Engineer: What is the target, and where does the binder sit on it?

Analyst: It is a stress-response A/B barrel domain-containing protein from Actinomycetes, possibly just one domain of it. The site lies toward the C-terminal end of the sequence, where a helical surface leads through a loop into a short strand. All structures and binding outcomes here are computed predictions, not laboratory measurements.

Engineer: The target sequence is: MEEVLIVQFMRFAFREESTEEQKAHALELIRRTAAVESVAHSTVGRLLGDPAEGYTHGYSFGLADLDALERYMYDPVHLAGDPEILPHYAKLHVGVAVTDDPDPDLAAKISAVYEGKLARYPDWERLMTAIPEVRFG

The starting design, an 84-residue minibinder, is: GKEISEEDMKEIERRALAIIRAFKENGGDIDKLYAKLDALAKEISEYSLDSLKELLAFLRQNKNPSIQEMIFRSQVRALIKAKE

Predicted starting complex, target first:
């Protein structure tokens, strides 16, 4: 059994102008990104339930610890995927994380990883800000 | 360096949120957003290292930030690193 201390949830919706072929390709790339070595388990697919907030898809991924989150965020597969995935998002929710780690500062440390990628990768920052709606938490 | 009060931190957050709200209401001019956030970051760069760390901790109390709020946190983070 792999030890997973952090599970991150994500929700998204594609832009109306994206074609079915573009959406399928983006989903293929999302699945490759969710399968990198630092990710213990993942599910990528349709979001079931009430679509009142306008999200249609989501994924979750399990990480052993904060170091795994770092490796995930900077994995070459993930970095190469971002410019082909993110332009197709109309909405992105970097959702809550669930943890059994007792560190009371873990939420701040997770935020620091996302903040760090914004600081290190201006191209990623531009891709994220081009998404019409992005929120965290 | 300057010392920061809780009221200063609230005012800085209010100003950042106002800049972000204006960006969203006025058609999403990204260059204008960065210019205004950069000006605010330059203004707060006069605070001490400890004060900037307090500000970052204060800003992180919002658990549902927008991407634009995360960008501002990243700018405060950069000010902290420049003083370390």
């Amino acid at each position: 059994m792999e030890e997973v201390l952090i599970v991150q949830f994500m929700r998204f919706a594609f832009r109306e102008e994206s074609t079915e072929e573009q959406k399928a390709h983006a989903l293929e790339l999302i699945r490759r990104t969710a399968a990198v070595e630092s990710v213990a388990h993942s599910t990528v697919g349709r979001l079931l339930g009430d679509p009142a907030e306008g999200y249609t898809h989501g994924y979750s991924f399990g990480l052993a610890d904060l170091d795994a989150l770092e490796r995930y965020m900077y994995d070459p597969v993930h970095l190469a995927g971002d410019p082909e995935i993110l332009p197709h998002y109309a909405k992105l929710h970097v959702g809550v994380a669930v943890t059994d780690d007792p560190d009371p500062d873990l939420a701040a440390k997770i935020s620091a990883v996302y903040e760090g990628k914004l600081a290190r990768y201006p191209d990623w920052e531009r891709l994220m800000t081009a998404i019409p709606e992005v929120r965290f938490g | 360096g300057k010392e920061i009060s809780e009221e200063d931190m609230k005012e800085i957050e209010r100003r950042a949120l106002a800049i972000i709200r204006a960006f969203k209401e006025n058609g999403g001019d990204i260059d204008k957003l960065y210019a205004k956030l950069d000006a605010l970051a330059k203004e707060i760069s006069e605070y001490s290292l400890d004060s900037l760390k307090e500000l970052l901790a204060f800003l992180r109390q919002n658990k549902n930030p927008s991407i634009q709020e995360m960008i501002f946190r990243s700018q405060v983070r950069a000010l902290i690193k420049a003083k370390e």

How do they meet?

Analyst: Binder Ile30 and Tyr34, on helix 2, touch target Thr129 and Glu125 respectively. Arg60 on helix 3 and Arg73 on helix 4 form salt bridges with target Glu115. Between those helices, Asn64 and Pro65 hydrogen-bond to the target backbone at Gly137 and Phe136, while Ile67, early in helix 4, rests on target Leu118, Met128, Val134 and Phe136. Every residue numbered above 100 belongs to the target. Each variant is compared with the parent sequence, meaning the best design up to that point.

Engineer: Explain briefly how Arg60Lys changes binding.

Analyst: It is predicted to erode binding severely. Arg60 pairs with target Glu115, but with lysine the binder has no reliable placement. Since the charge is preserved, arginine's longer reach or broader hydrogen-bonding group may be what matters. Arg60 stays.

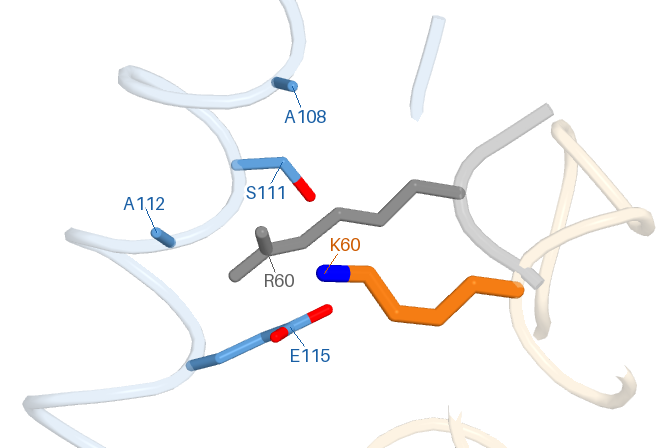
Arg60Lys beside target Ala108, Ser111, Ala112 and Glu115, with the old side chain gray, the new one orange and target residues blue. Only one of the repeated predictions is pictured each time, with dashes for its possible hydrogen bonds; a bond that most other predictions lack is treated as absent in the text.

Engineer: Predict the consequence of Arg77Phe for target engagement.

Analyst: Much stronger engagement is expected. Arg77 on helix 4 only grazes the target, whereas phenylalanine lies against target Ala112, Glu115 and Gly116. Binder Ser74 also settles onto Glu115, Leu118 and Ala119. Alanine and glycine leave a shallow helical surface that probably suits a flat ring better than a flexible, charged chain. This variant becomes the parent sequence.

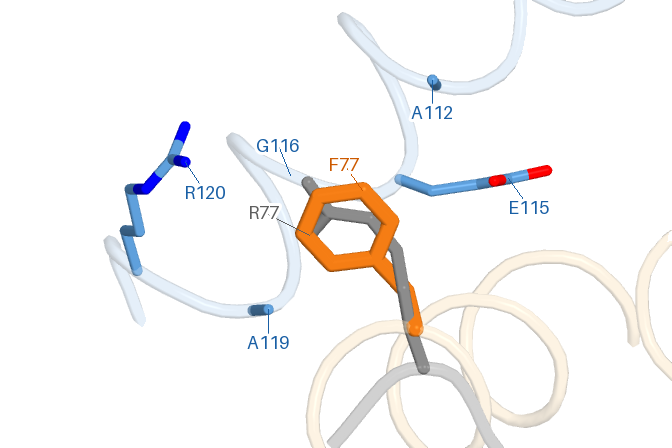
Arg77Phe with target Ala112, Glu115, Gly116, Ala119 and Arg120.

Engineer: Does Gly28Arg/Ile71Val reduce binding?

Analyst: No, it increases predicted binding. Gly28, in a binder loop, has no steady contact, while arginine hydrogen-bonds to the backbone of target Thr129, Ile131 and Pro132 and leans on that proline. On helix 4, the smaller Val71 keeps isoleucine's contact with Glu125 but loses the one with Thr129. Binder Asp31 gains a salt bridge to Arg126, Ile30 reaches Ala130, and Tyr34 moves its hydrogen bond from Glu125 to Thr129. The new backbone bonds are a plausible cause, but neither substitution is isolated. Both carry forward.

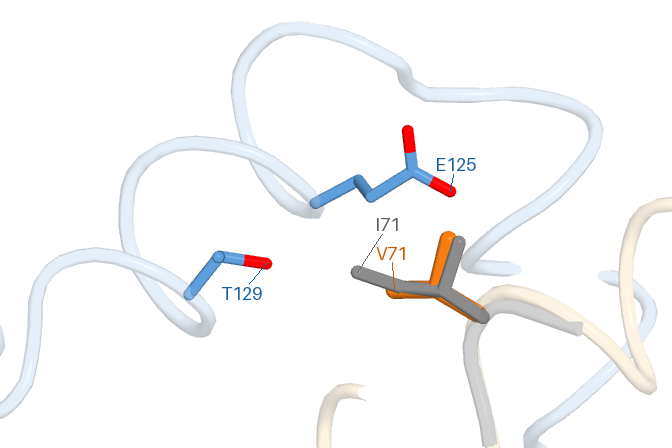
Ile71Val with target Glu125 and Thr129.

Engineer: If Lys63Leu/Ser66Ile were made, would binding suffer?

Analyst: Yes, predicted binding would suffer badly. Both original residues sit in the loop before helix 4 and only brush the target, Lys63 at Phe136 and Gly137, Ser66 at Val134 and Phe136. The variant yields no trustworthy complex. Two hydrophobic replacements may disturb the loop's fit against the target strand, though this pair cannot show which is responsible. Neither is kept.

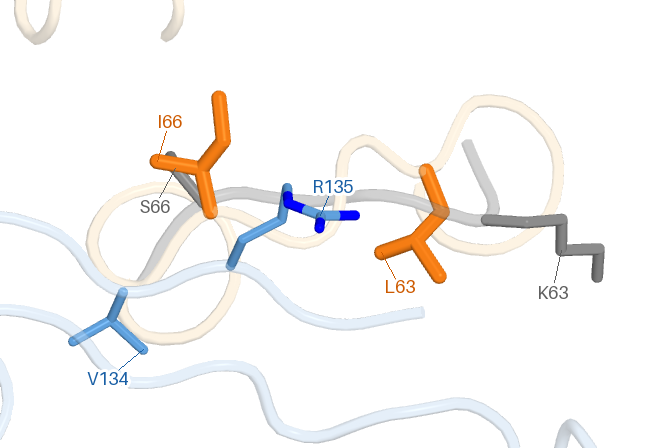
Lys63Leu/Ser66Ile laid onto the parent's pose, with target Val134 and Arg135.

Engineer: If Ile30Glu were the only difference from the parent sequence, would binding remain the same?

Analyst: Yes, it is predicted to stay about the same. Isoleucine's packing against target Thr129 and Ala130 gives way to a hydrogen bond from glutamate to Thr129, and binder Tyr34 switches its bond back to Glu125. The polar contact seems to offset the lost packing. With no clear gain, Ile30 remains.

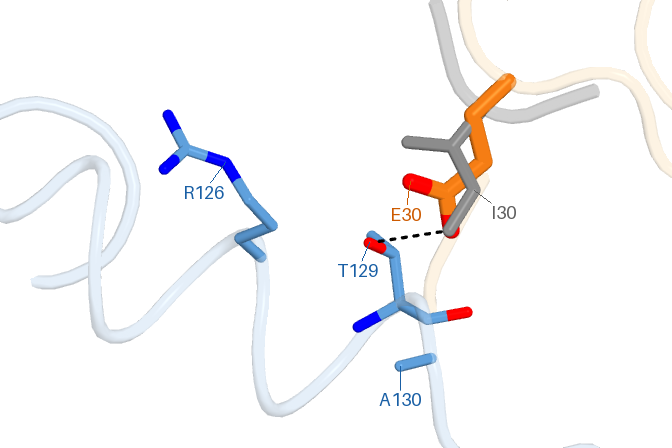
Ile30Glu with target Arg126, Thr129 and Ala130.

Engineer: Is Ser66Leu bad news for binding?

Analyst: Yes, very bad news in the prediction, with no dependable binding arrangement. Serine's faint contacts with target Val134 and Phe136 do not explain so large a loss. Both variants with a bulky hydrophobic residue here fare poorly, so the loop may need something small or polar to hold its shape. Ser66 is retained.

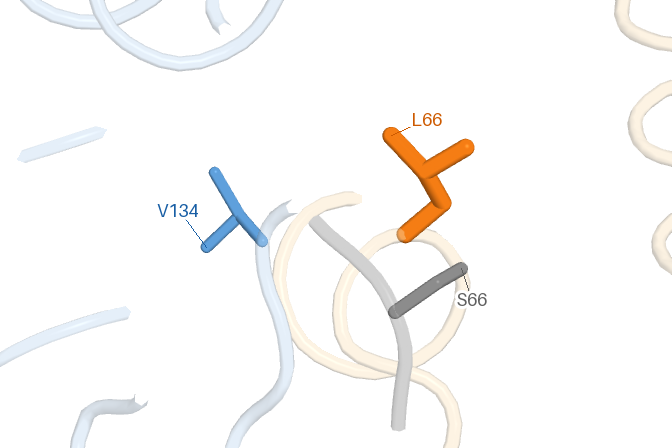
Ser66Leu laid onto the parent's pose, with target Val134.

Engineer: How does Arg28Tyr/Leu56Asn change binding?

Analyst: It sharply erodes predicted binding, and the binder's position becomes uncertain. Tyrosine is unlikely to reproduce Arg28's bonds to the target backbone. Leu56 hardly reaches target Glu115, but asparagine is a poorer helix former and might unsettle helix 3. Either could contribute, and both are dropped.

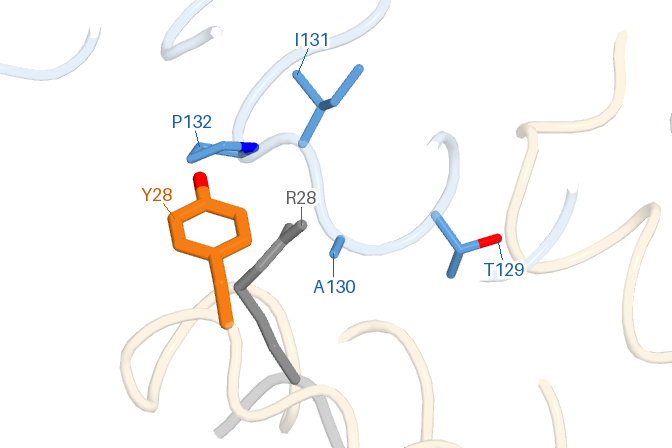
Arg28Tyr with target Thr129, Ala130, Ile131 and Pro132.

Engineer: What does Ile67Tyr mean for target engagement?

Analyst: Far weaker engagement is expected. In the parent sequence, Ile67 nestles among target Leu118, Met128, Thr129, Val134 and Phe136, a largely hydrophobic patch where helix meets strand. With tyrosine, no convincing complex emerges. Its long ring and polar hydroxyl probably fit that space poorly, and Ile67 stays.

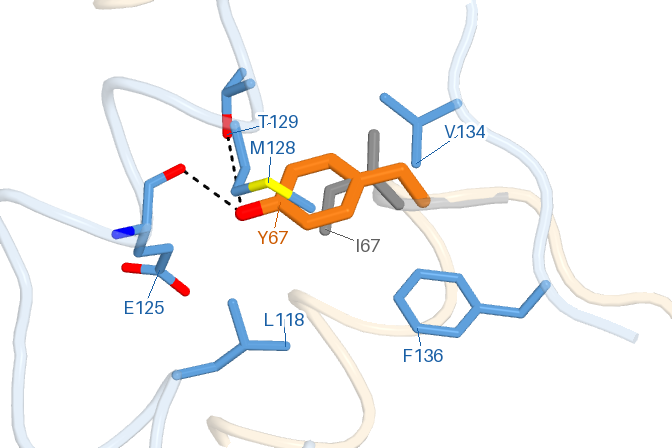
Ile67Tyr with target Leu118, Glu125, Met128, Thr129, Val134 and Phe136.

Engineer: Does Pro65Val/Ser74His reduce binding?

Analyst: Yes, predicted binding falls steeply, leaving no reliable new contacts to describe. Pro65 rests on target Phe136 and shares a backbone hydrogen bond with it, while Ser74 lies against Glu115, Leu118 and Ala119. Valine may loosen a loop that proline stiffens, or histidine may crowd the closely apposed helices. The effects cannot be separated, and the parent sequence stands.

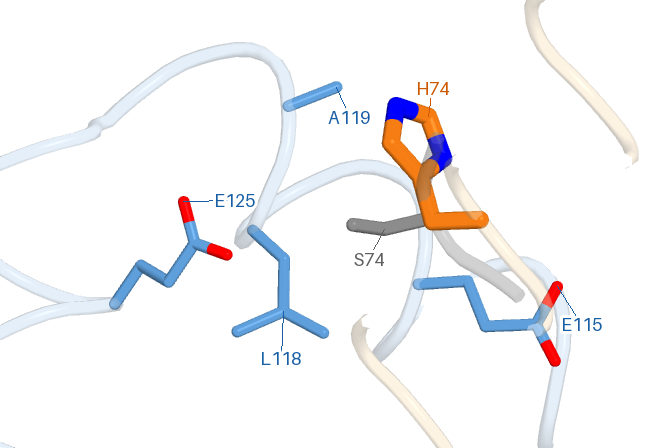
Ser74His with target Glu115, Leu118, Ala119 and Glu125.

Engineer: Would binding suffer with Lys63Gly?

Analyst: No, it is expected to hold roughly steady. Lysine and glycine alike only skim target Phe136 and Gly137, so this loop side chain appears to contribute little. The parent sequence keeps Lys63.

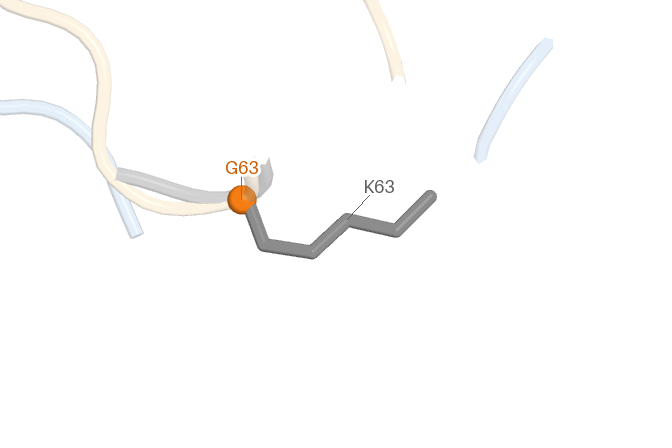
Lys63Gly, with no target residue close enough to be drawn.

Engineer: With Phe77His as the only difference, would binding remain the same?

Analyst: No, it is predicted to decrease. Histidine still contacts target Glu115 and Gly116 but loses Ala112. A smaller, more polar ring probably covers this surface less well, and Phe77 remains.

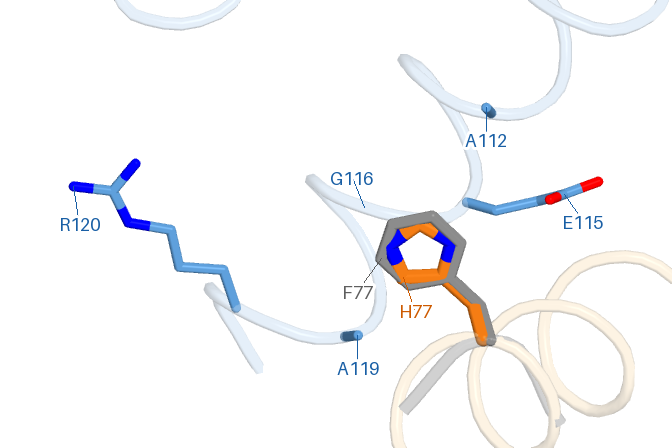
Phe77His with target Ala112, Glu115, Gly116, Ala119 and Arg120.

Engineer: Is Gln75Arg bad news for binding?

Analyst: No, the prediction is good news. Gln75 on helix 4 makes no consistent target contact, whereas arginine forms a salt bridge with target Glu125. Binder Tyr34 also gains a hydrogen bond to the Glu125 backbone and packing against Thr129. Extra length and positive charge plausibly let this position use an acidic partner that glutamine misses. Arg75 joins the parent sequence.

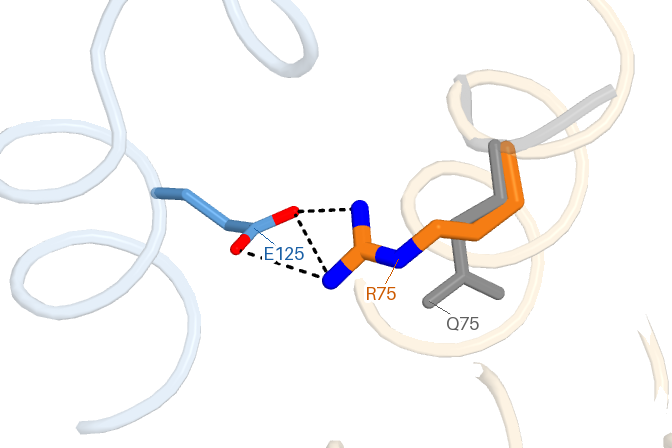
Gln75Arg with target Glu125.

Engineer: Explain briefly what Phe77Trp does to binding.

Analyst: It leaves predicted binding much as it is. Tryptophan keeps phenylalanine's contacts with target Ala112, Glu115 and Gly116 and adds Ala119. Phenylalanine may already cover the useful part of this surface, and it stays.

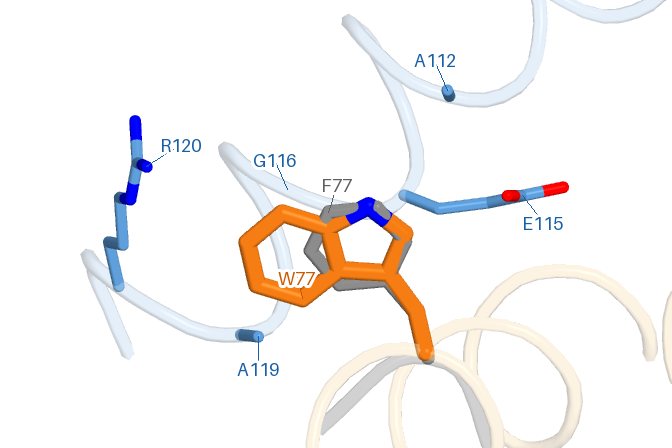
Phe77Trp with target Ala112, Glu115, Gly116, Ala119 and Arg120.

Engineer: Predict the effect of Arg28Met/Arg60Lys on engagement.

Analyst: Modelled engagement is much weaker. Met28 still touches target Pro132 but loses arginine's backbone hydrogen bonds. Binder Tyr34 loses its hold on Thr129 and the Glu125 backbone, bonding to that glutamate's side chain instead, and Met70 picks up Leu118. Lys60 keeps the salt bridge to Glu115 here, yet that substitution alone does great predicted harm in the starting design, so the loss cannot be assigned to Met28. Neither carries forward.

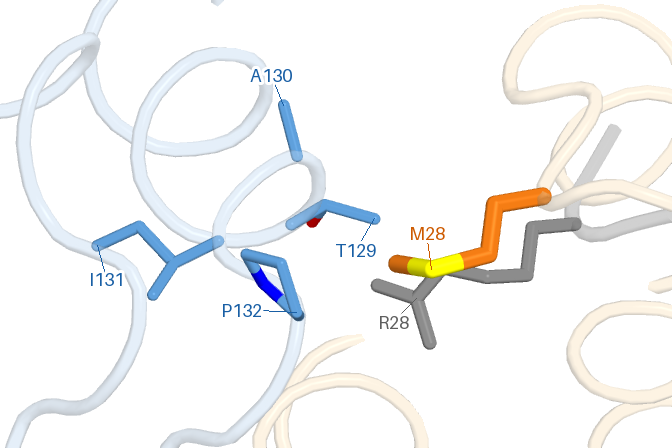
Arg28Met with target Thr129, Ala130, Ile131 and Pro132.

Engineer: Does Arg60Tyr/Asn64Gln reduce binding?

Analyst: Yes, it reduces predicted binding. Tyr60 lies against target Ala108, Ser111 and Glu115, replacing the salt bridge to Glu115 with a hydrogen bond. In the binder loop, the longer Gln64 touches Gly137 but lacks asparagine's bond to its backbone. The added packing apparently does not repay those losses, whose separate costs are unknown. The parent sequence is unchanged.

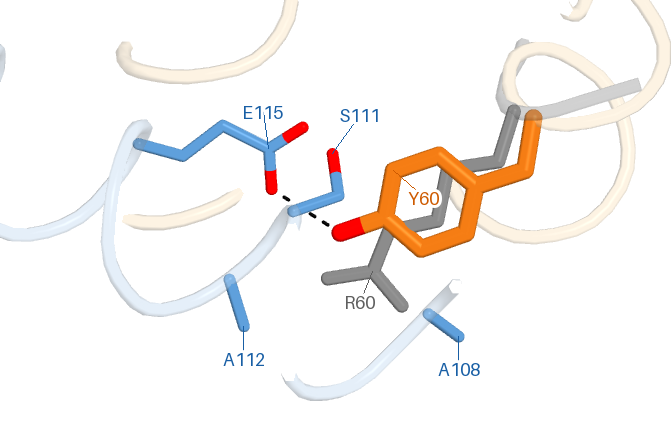
Arg60Tyr with target Ala108, Ser111, Ala112 and Glu115.

Engineer: If Gln68Glu were made, would binding suffer?

Analyst: No, computed binding holds about steady. Gln68 on helix 4 has only a glancing contact with target Thr129, and glutamate has no steady contact at all. There seems little to lose at this position, and Gln68 stays.

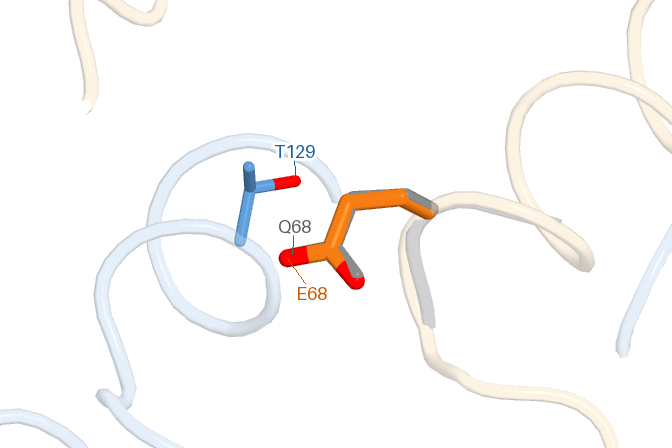
Gln68Glu with target Thr129.

Engineer: If Arg60Trp/Ala78Glu were the only difference, would binding remain the same?

Analyst: No, a decrease is predicted. Trp60 contacts target Ala107, Ala108 and Ser111 and hydrogen-bonds to that serine, but gives up the Glu115 salt bridge. On helix 4, Glu78 rests against Ala119, which alanine scarcely reaches, while binder Phe77 loses Ala112. The missing charge pair or the altered ring packing could each matter, and neither substitution is adopted.

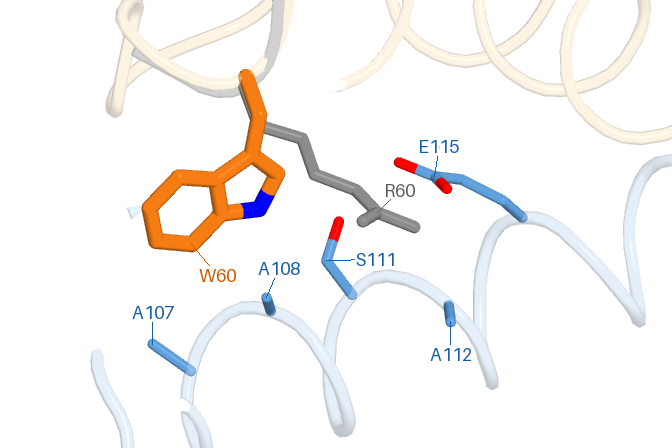
Arg60Trp with target Ala107, Ala108, Ser111, Ala112 and Glu115.

Engineer: Which design ranks best overall?

Analyst: The one carrying Gly28Arg/Ile71Val/Gln75Arg/Arg77Phe. It is predicted to bind far better than the start, with a confidently modelled interface. Its sequence is: GKEISEEDMKEIERRALAIIRAFKENGRDIDKLYAKLDALAKEISEYSLDSLKELLAFLRQNKNPSIQEMVFRSRVFALIKAKE

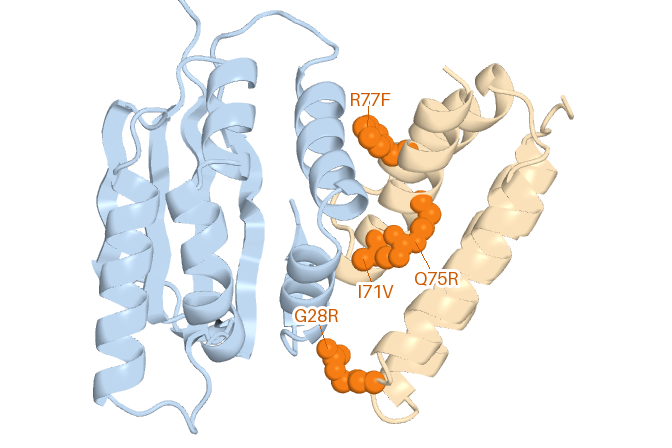
The whole final complex, with the target pale blue, the binder pale orange and side chains that differ from the start as orange spheres.

Engineer: What does this target want from a binder?

Analyst: The predictions favor two hydrophobic anchors: a compact aliphatic Ile67 in the patch around target Leu118 and Phe136, and phenylalanine or tryptophan at binder position 77 over Ala112 and Gly116. Around them they favor arginines, with Arg60 pairing with target Glu115, Arg75 pairing with Glu125, and Arg28 bonding to the backbone near Pro132, although position 28 is never varied alone. Binder Asp31 and Tyr34 add polar contacts, while Asn64 and Pro65 hold the end of the target strand.

They disfavor lysine at binder position 60, bulky hydrophobic residues at 66, tyrosine at 67, and arginine or histidine at 77. Paired substitutions suggest, less firmly, avoiding aromatics at 60 and keeping Arg28, Pro65 and the small Ser74. Positions 30, 63 and 68 tolerate glutamate, glycine and glutamate respectively, with little predicted change in binding.